Client: A phenylalanine sits beside a leucine on a loop of my target, a DUF4367 domain-containing protein from Bacillales. What would help a nanobody bind there?

The target: MSDLNGNENDQLEIFFINKELPRNHYSILIQPIEYGLEFREEQIEQKNILEDGNESIYTTTVFLGFNLLVFEKDGWQYILSIDKRNSDIVTKEVLLQIANSIK

The starting nanobody: QVQLQESGGGLVQAGGSLRLSCTTSGLTLRIQSVSWFRQAPGEEREFVGAILASFGLTDYADSVKGRFTISRDNAKNTFYLQMNSLKTEDTAVYYCAAQIKELGGSGEWEDYWGQGTQVTVSS

In silico complex, binder last:
């Protein structure tokens, strides 16, 4: 974990691990949008509108071993990630549910 | 101009270790990801591993998982591939590739490749 002090250290990474199924976990990275990931059109697999009206981007090609769901909220980029080997459990639909739970 | 330069290749005995470096150079840069690939003669280029630069998330091909580790130095301009428990089948030219945006340039993310460094693992 890095601290939040206004520079390249303005990042937060949170891991959620299922104790009974350790592979059933995801992580959330939160960083200022000015340092955020940007995507070429071919990298955007699907766009979905979240319950709060913000657009999310789903991509499986930016980082080969991970599926990412990315959205912006109040100047921050949220990156929800799951190891592809766990994507049969933590699906895109699960990632969308998680994104909608973030207030 | 943005340039990637690999270094650290060479001859090593099986069971040994090498650390490759990938150094970025240029004006103010944003680096999104760095990936390592390898290619043996007569074979297709093979993904080895990658790091998402902003928070250090890594991924590896099954053939190297547990033996290879990707990291970034504190200065953020050099990325490493630590290769342990090397096998003869790891012999290849190793390439780093990166998604980079020049802040004073076009403003577009572009893919950059190094020229490659030879790793030879002898039995």
């Amino acid at each position: 974990m890095s601290d939040l002090n206004g520079n390249e250290n303005d990042q937060l990474e949170i891991f959620f691990i299922n104790k009974e199924l350790p592979r059933n976990h995801y992580s959330i990275l939160i960083q200022p949008i000015e340092y955020g990931l940007e995507f070429r059109e071919e990298q955007i697999e699907q766009k979905n509108i979240l319950e709060d009206g913000n657009e999310s981007i789903y991509t499986t090609t930016v980082f080969l071993g991970f599926n990412l769901l990315v959205f912006e909220k109040d100047g921050w980029q949220y990156i929800l990630s799951i190891d592809k080997r766990n994507s049969d459990i933590v699906t895109k639909e699960v990632l969308l549910q998680i994104a909608n739970s973030i207030k | 101009q943005v340039q990637l330069q690999e270094s650290g290749g060479g001859l090593v005995q099986a069971g040994g270790s090498l650390r490759l470096s990938c150094t970025t150079s240029g004006l103010t840069l944003r680096i999104q990801s760095v990936s390592w690939f390898r290619q043996a003669p007569g074979e297709e280029r093979e993904f080895v591993g990658a790091i998402l630069a902003s928070f250090g998330l890594t991924d590896y091909a099954d053939s190297v998982k547990g033996r290879f580790t990707i990291s970034r130095d504190n200065a953020k301009n050099t990325f490493y591939l630590q290769m342990n428990s090397l096998k003869t089948e790891d012999t290849a030219v190793y390439y780093c590739a990166a998604q980079i945006k020049e802040l004073g340039g076009s403003g577009e993310w572009e893919d950059y490749w190094g020229q490659g460094t030879q790793v030879t693992v002898s039995s």

Consultant: That is target F63, numbering each chain sequentially rather than by an antibody scheme. All structures here are computed, so every effect on binding is a prediction, not a measurement. We compare each mutant with the parent, meaning the best design so far. The starting nanobody has no reliable placement on the target.

Client: Is binding impaired by D59R, in the binder's CDR2?

Consultant: No, predicted binding is about the same. The charge reverses, but neither version settles into a credible pose, so there are no contacts to interpret. D59 stays.

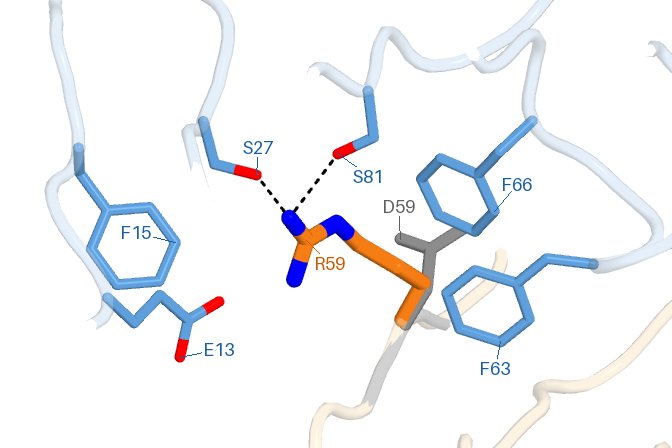
D59R near target E13, F63 and F66, with the old binder laid onto the new pose, the old side chain gray, the new one orange and target residues blue. The close-ups each come from a single predicted structure, whose polar contacts are dashed; the text follows the consensus of the predictions, so the two can differ.

Client: Tell me whether S54G and G56S in CDR2, with W109F in CDR3, leave binding better or worse.

Consultant: Better, as modelled, and a defined pose emerges. Binder S56 hydrogen-bonds to E13 on a target strand through both backbone and hydroxyl, the latter something glycine cannot offer. F109 rests against target E38, while G54 only grazes target Q11. All three carry forward, though none can be credited alone.

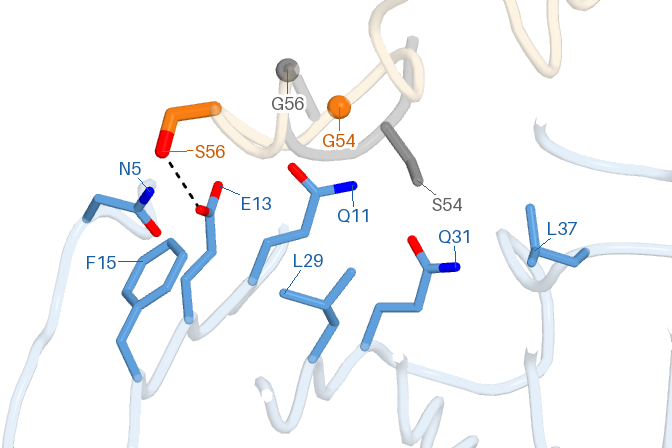
S54G and G56S near target Q11, E13 and Q31.

Client: Any binding benefit from G107K in CDR3?

Consultant: No predicted benefit, and no harm. The glycine brushes target E38, whereas the lysine finds no lasting partner, and binder R30 loses its hydrogen bond to the backbone of target Y35. The parent stands.

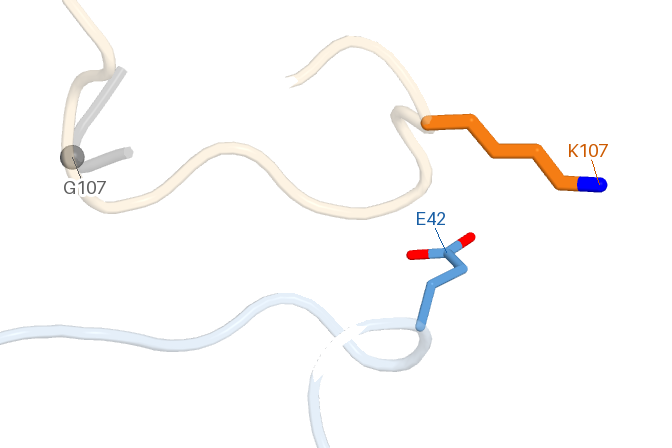
G107K near target E42, with the old binder laid onto the new pose.

Client: My colleague thinks the S33I mutant binds more poorly than the parent. Is that true?

Consultant: No, it is predicted to bind more strongly. This CDR1 serine has no stable contact, while isoleucine packs against target F63, plausibly giving the ring a nonpolar neighbor. Binder R30 lets go of target Y35 and G36, but binder K101 gains hydrogen bonds to the target backbone at E34 and G36 and lies against E38. S33I is kept.

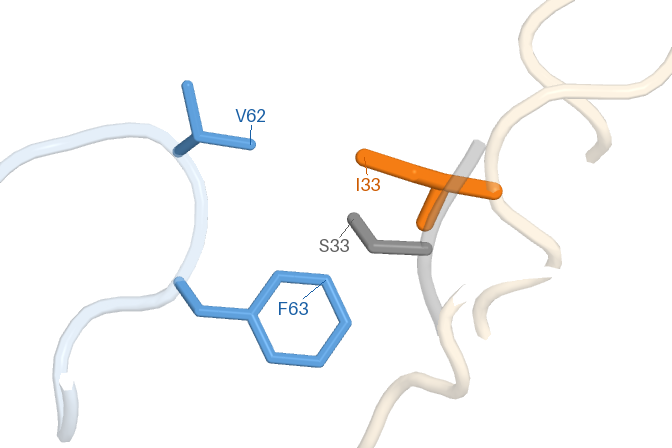
S33I beside target V62 and F63.

Client: Does L29F, in the binder's CDR1, impair binding?

Consultant: No, it's preserved in the prediction. The leucine lies against target Y35, while phenylalanine merely skims target L4. Binder K101 loses its bonds to the target backbone and binder A50 gains contact with target F63, so losses and gains may offset. The leucine stays.

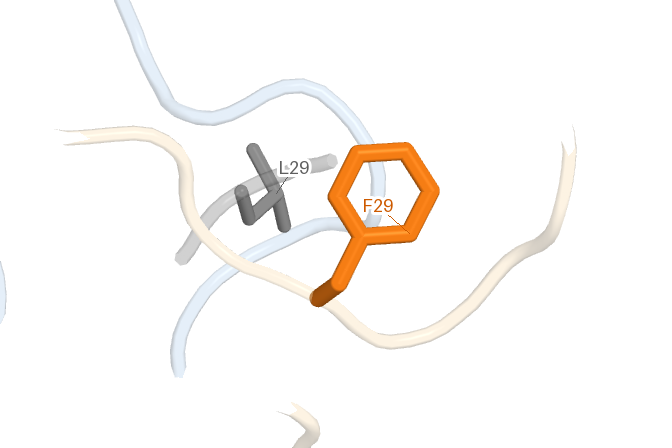
L29F, with the old binder laid onto the new pose and no target residue close enough to draw.

Client: Is binding better or worse with F109N?

Consultant: Neither; computed binding looks about equal. Binder F109 covers target E38, F39 and R40, and asparagine hardly reaches R40. That suggests the ring is dispensable here despite its contacts. The parent keeps F109.

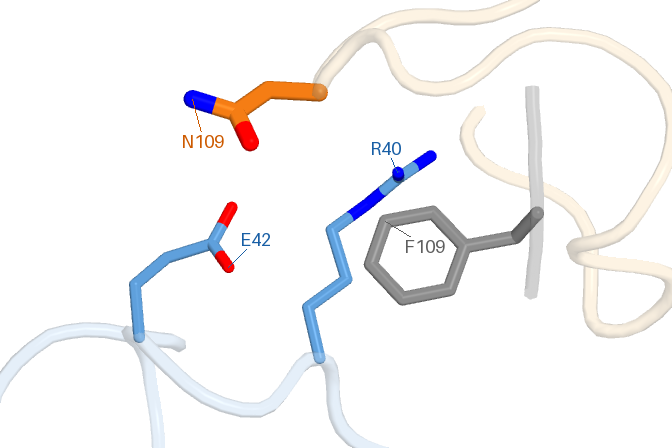
F109N near target R40 and E42, with the old binder laid onto the new pose.

Client: Is there any benefit from F55V in CDR2?

Consultant: None. It's a predicted liability. Binder F55 spreads across target Q11, E13, L29, I30 and Q31, mostly strand residues. Valine keeps target L29 and Q31 and reaches I79, but seems too small to cover the same surface. Binder I33 also leaves target F63. The substitution is dropped.

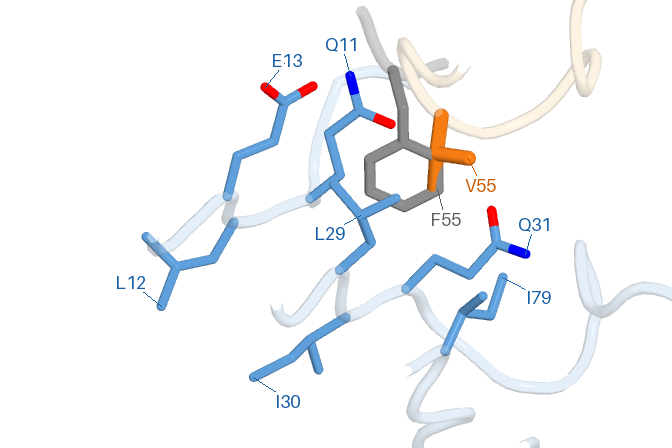
F55V among target Q11, E13, L29, Q31 and I79.

Client: My colleague expects R30I, in CDR1, to weaken binding. What is your opinion?

Consultant: It is predicted to bind far more strongly. Binder R30 has no steady partner in this parent, whereas isoleucine packs against Y35 on a target helix, and a compact hydrocarbon probably suits that ring better than a flexible, charged chain. Binder Q32 moves its hydrogen bond from the target backbone at E38 to G36, while binder I33 and A50 gain packing with target L37 and F63, respectively. This becomes the parent.

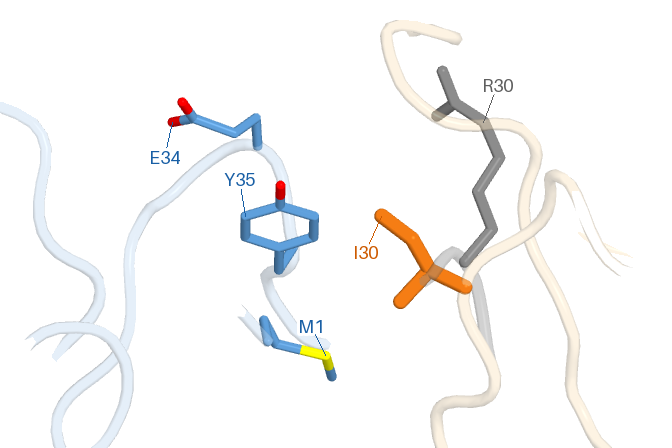
R30I beside target E34 and Y35.

Client: Is binding impaired by I51F in CDR2 together with K101Y and L103M in CDR3?

Consultant: Yes, severely in the prediction, and no trustworthy pose remains. In the parent, I51 grazes target F63, L103 rests on target Y35, and K101 pairs with target E38 while bonding to the backbone of E34 and G36. Tyrosine lacks lysine's positive charge, which may matter, but any of the three could be responsible. None is kept.

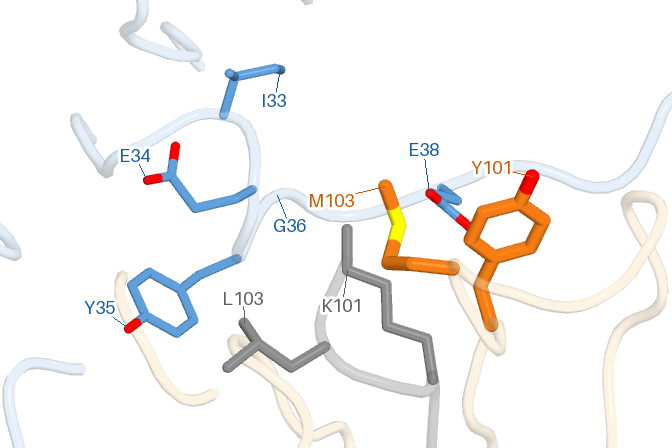
K101Y and L103M laid onto the parent's pose, near target E34, Y35, G36 and E38.

Client: Tell me whether D59Q leaves binding better or worse.

Consultant: Far worse, as computed. Binder D59 nestles against target F63 and L64 and hydrogen-bonds to the backbone of L64 and G65. Glutamine retains most of this but loses the G65 bond, and the pose shifts, costing contacts at target E34, L37 and E38. A short carboxylate probably fits this loop's backbone more precisely. D59 stays.

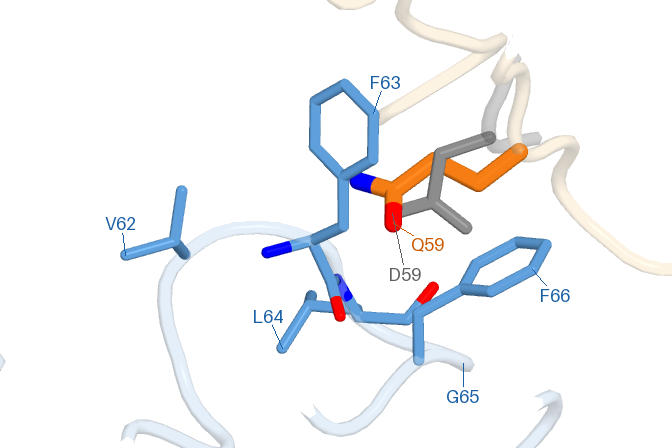
D59Q beside target F63, L64 and G65.

Client: Any benefit from combining L52F in CDR2 with K101P and F109I?

Consultant: None. It's a large predicted liability, and the binder can no longer be placed with confidence. Phenylalanine may crowd the space where L52 meets target L37 and F63. Proline cannot supply K101's charge or hydrogen bonds, and isoleucine replaces the ring lying along target E38 to R40. Their effects can't be separated, and all are dropped.

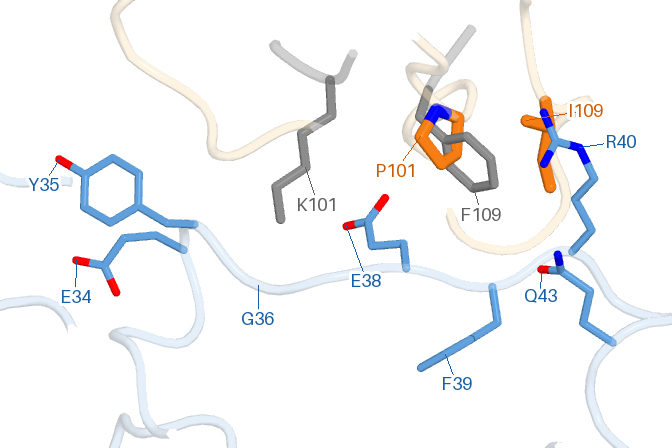
K101P and F109I laid onto the parent's pose, near target E34, G36, E38 and R40.

Client: My colleague thinks F55V binds more poorly than the present parent, which carries R30I. Is that so?

Consultant: Yes, the prediction agrees, and by a wide margin. Of the phenylalanine's broad patch, valine holds only target L29. The pose moves, and binder Q99 loses its bond to the backbone of target E38. Losing in both backgrounds suggests that this position needs size as well as hydrophobicity. F55 remains.

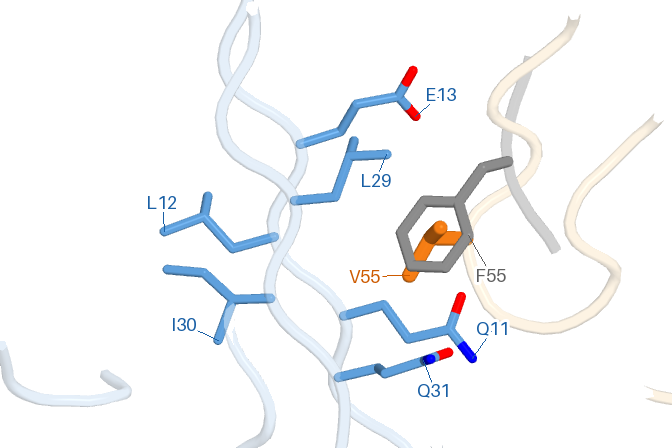
F55V near target Q11, E13, L29, I30 and Q31.

Client: Is binding impaired by G54R?

Consultant: No, it's expected to be preserved. Where glycine just brushes target Q11, arginine forms a salt bridge with target D10, hydrogen-bonds to Q11 and Q31, and leans on Y35. The contacts don't explain the lack of gain, though immobilizing and desolvating arginine may cancel their value. G54 stays.

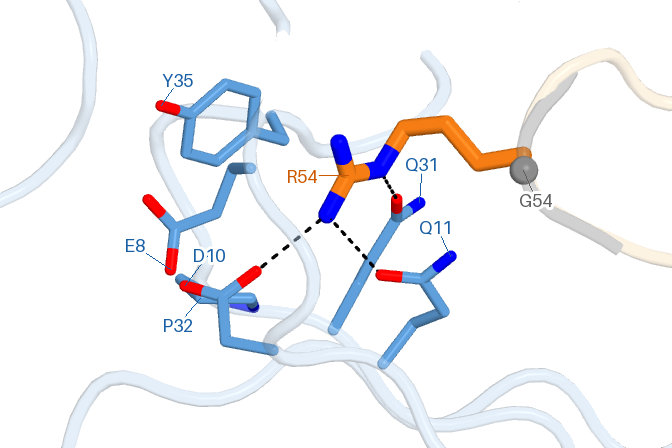
G54R among target D10, Q11, Q31 and Y35.

Client: Do A53V in CDR2 and G107K together leave binding better or worse?

Consultant: Better, by prediction. Valine, like alanine, only skims target Q11. Binder K107 now lies along target E38, which glycine scarcely reaches, and forms a salt bridge with target E72. Positive charge suits those acids, but G107K alone is neutral in an earlier parent, so the lysine can't take sole credit. Both carry forward.

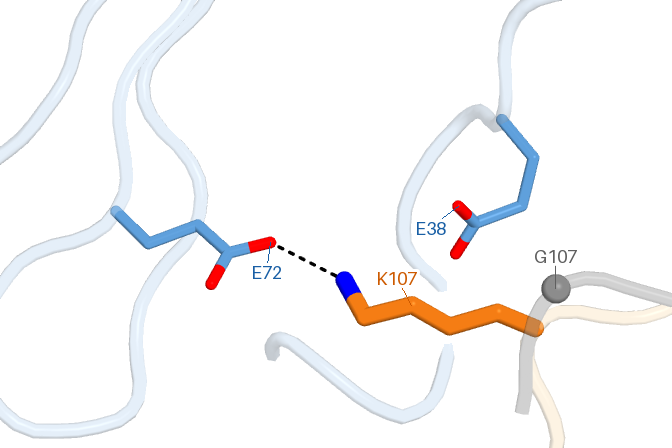
G107K with target E38 and E72.

Client: Any binding benefit from F55E with S56Q?

Consultant: None. Predicted binding falls sharply, with no dependable pose. Glutamate replaces the binder's broadly packed ring with a negative charge near target E13, and glutamine may be too long to reproduce serine's hydrogen bonding to that same residue. Either could contribute, and neither is kept.

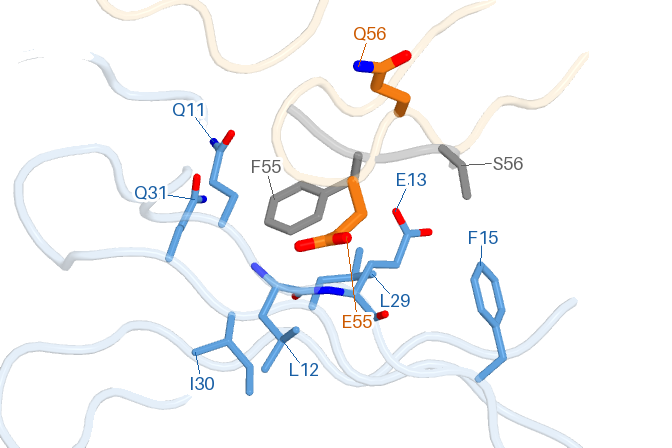
F55E and S56Q laid onto the parent's pose, near target Q11, E13, L29 and Q31.

Client: Is it true, as my colleague suspects, that K101R, F109Y and D111I, all in CDR3, weaken binding?

Consultant: No, modelled binding is comparable. R101 preserves lysine's salt bridge to target E38 and its bonds to the backbone of E34 and G36. Y109 keeps the ring's packing and adds hydrogen bonds to target R40 and Q43. However, I111 gives up aspartate's salt bridge with target R40, and binder K107 loses target E38 and E72. These changes may balance, and the parent stands.

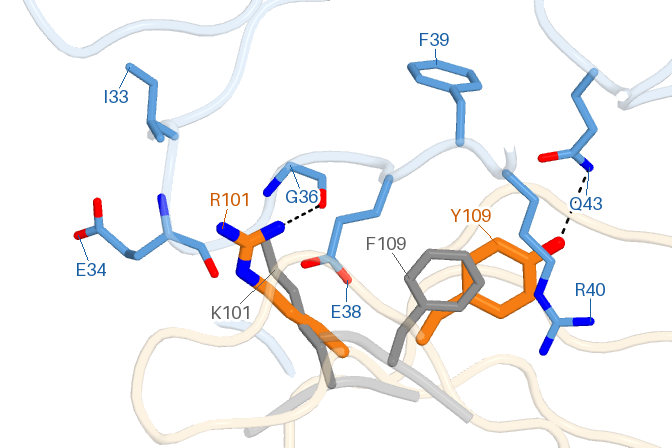
K101R and F109Y near target E34, E38, R40 and Q43.

Client: Is binding impaired by the binder substitutions I33V, D59N and K107R?

Consultant: Yes, impaired in the prediction. V33 keeps target F63 but trades L37 for V62. N59 still bonds to the backbone of target L64 and gains F66, but loses the G65 bond and the packing against F63 and L64. R107 holds neither of lysine's partners, and binder I30 leaves target Y35. No single substitution can be blamed, and all are dropped.

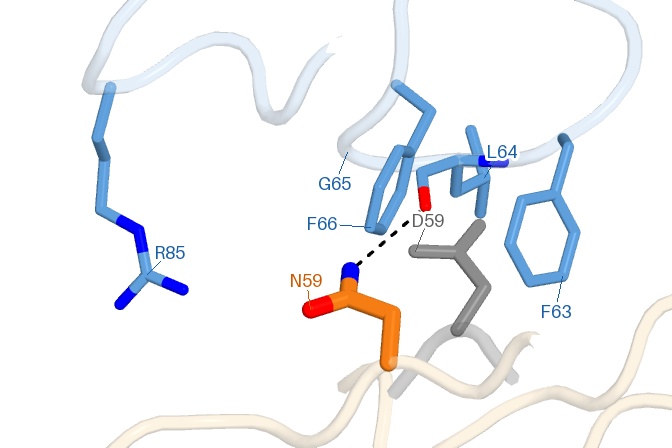
D59N beside target F63, L64, G65 and F66.

Client: Tell me whether L52S leaves binding better or worse than the parent's.

Consultant: Far worse, as modelled. Binder L52 packs against target L37 and F63, which the small, polar serine hardly reaches. The pose shifts, and binder I30 and F55 lose target Y35 and E13, respectively. A new salt bridge from binder K65 to target D83 apparently cannot compensate. The leucine stays.

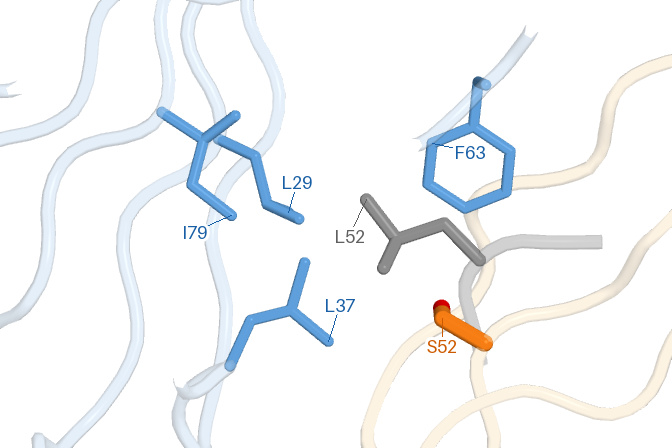
L52S among target L29, L37, F63 and I79.

Client: Which design comes out best overall?

Consultant: The one carrying R30I, S33I, A53V, S54G, G56S, G107K and W109F. It has a confidently modelled interface and is predicted to bind far better than the start.

Its sequence: QVQLQESGGGLVQAGGSLRLSCTTSGLTLIIQIVSWFRQAPGEEREFVGAILVGFSLTDYADSVKGRFTISRDNAKNTFYLQMNSLKTEDTAVYYCAAQIKELGGSKEFEDYWGQGTQVTVSS

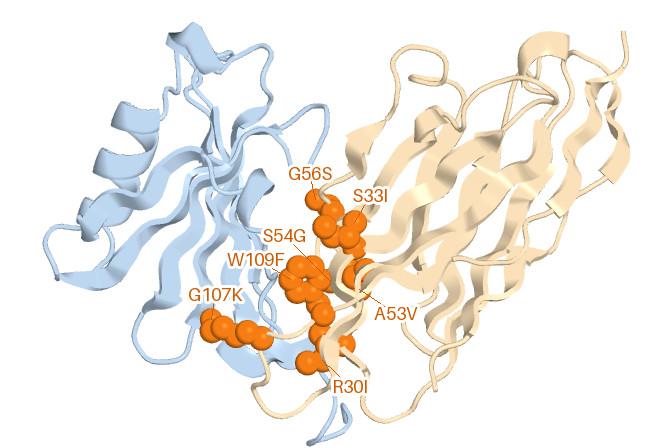
The whole final complex, with the target pale blue, the binder pale orange and side chains that differ from the start as orange spheres.

Client: So what does this target want from a binder?

Consultant: The predictions favor aliphatic side chains at binder positions 33 and 52 against target L37 and F63, and isoleucine at binder 30 against target Y35. They favor a broad ring at binder 55 over target L29 to Q31, and aspartate at binder 59 for the backbone of target L64 and G65. Single substitutions support each of these.

With less certainty, since the evidence comes from combined changes, they favor serine at binder 56 for target E13, a positive side chain at binder 101 for target E38 and the nearby backbone, and perhaps lysine at binder 107 for target E72. Binder positions 29, 54 and 109 look tolerant.

They argue against shrinking binder L52 or F55, lengthening D59 to glutamine, and probably removing the charge at binder 101. Extra polar contacts alone need not improve predicted binding, so protect the nonpolar packing and the bonds to the target's backbone first.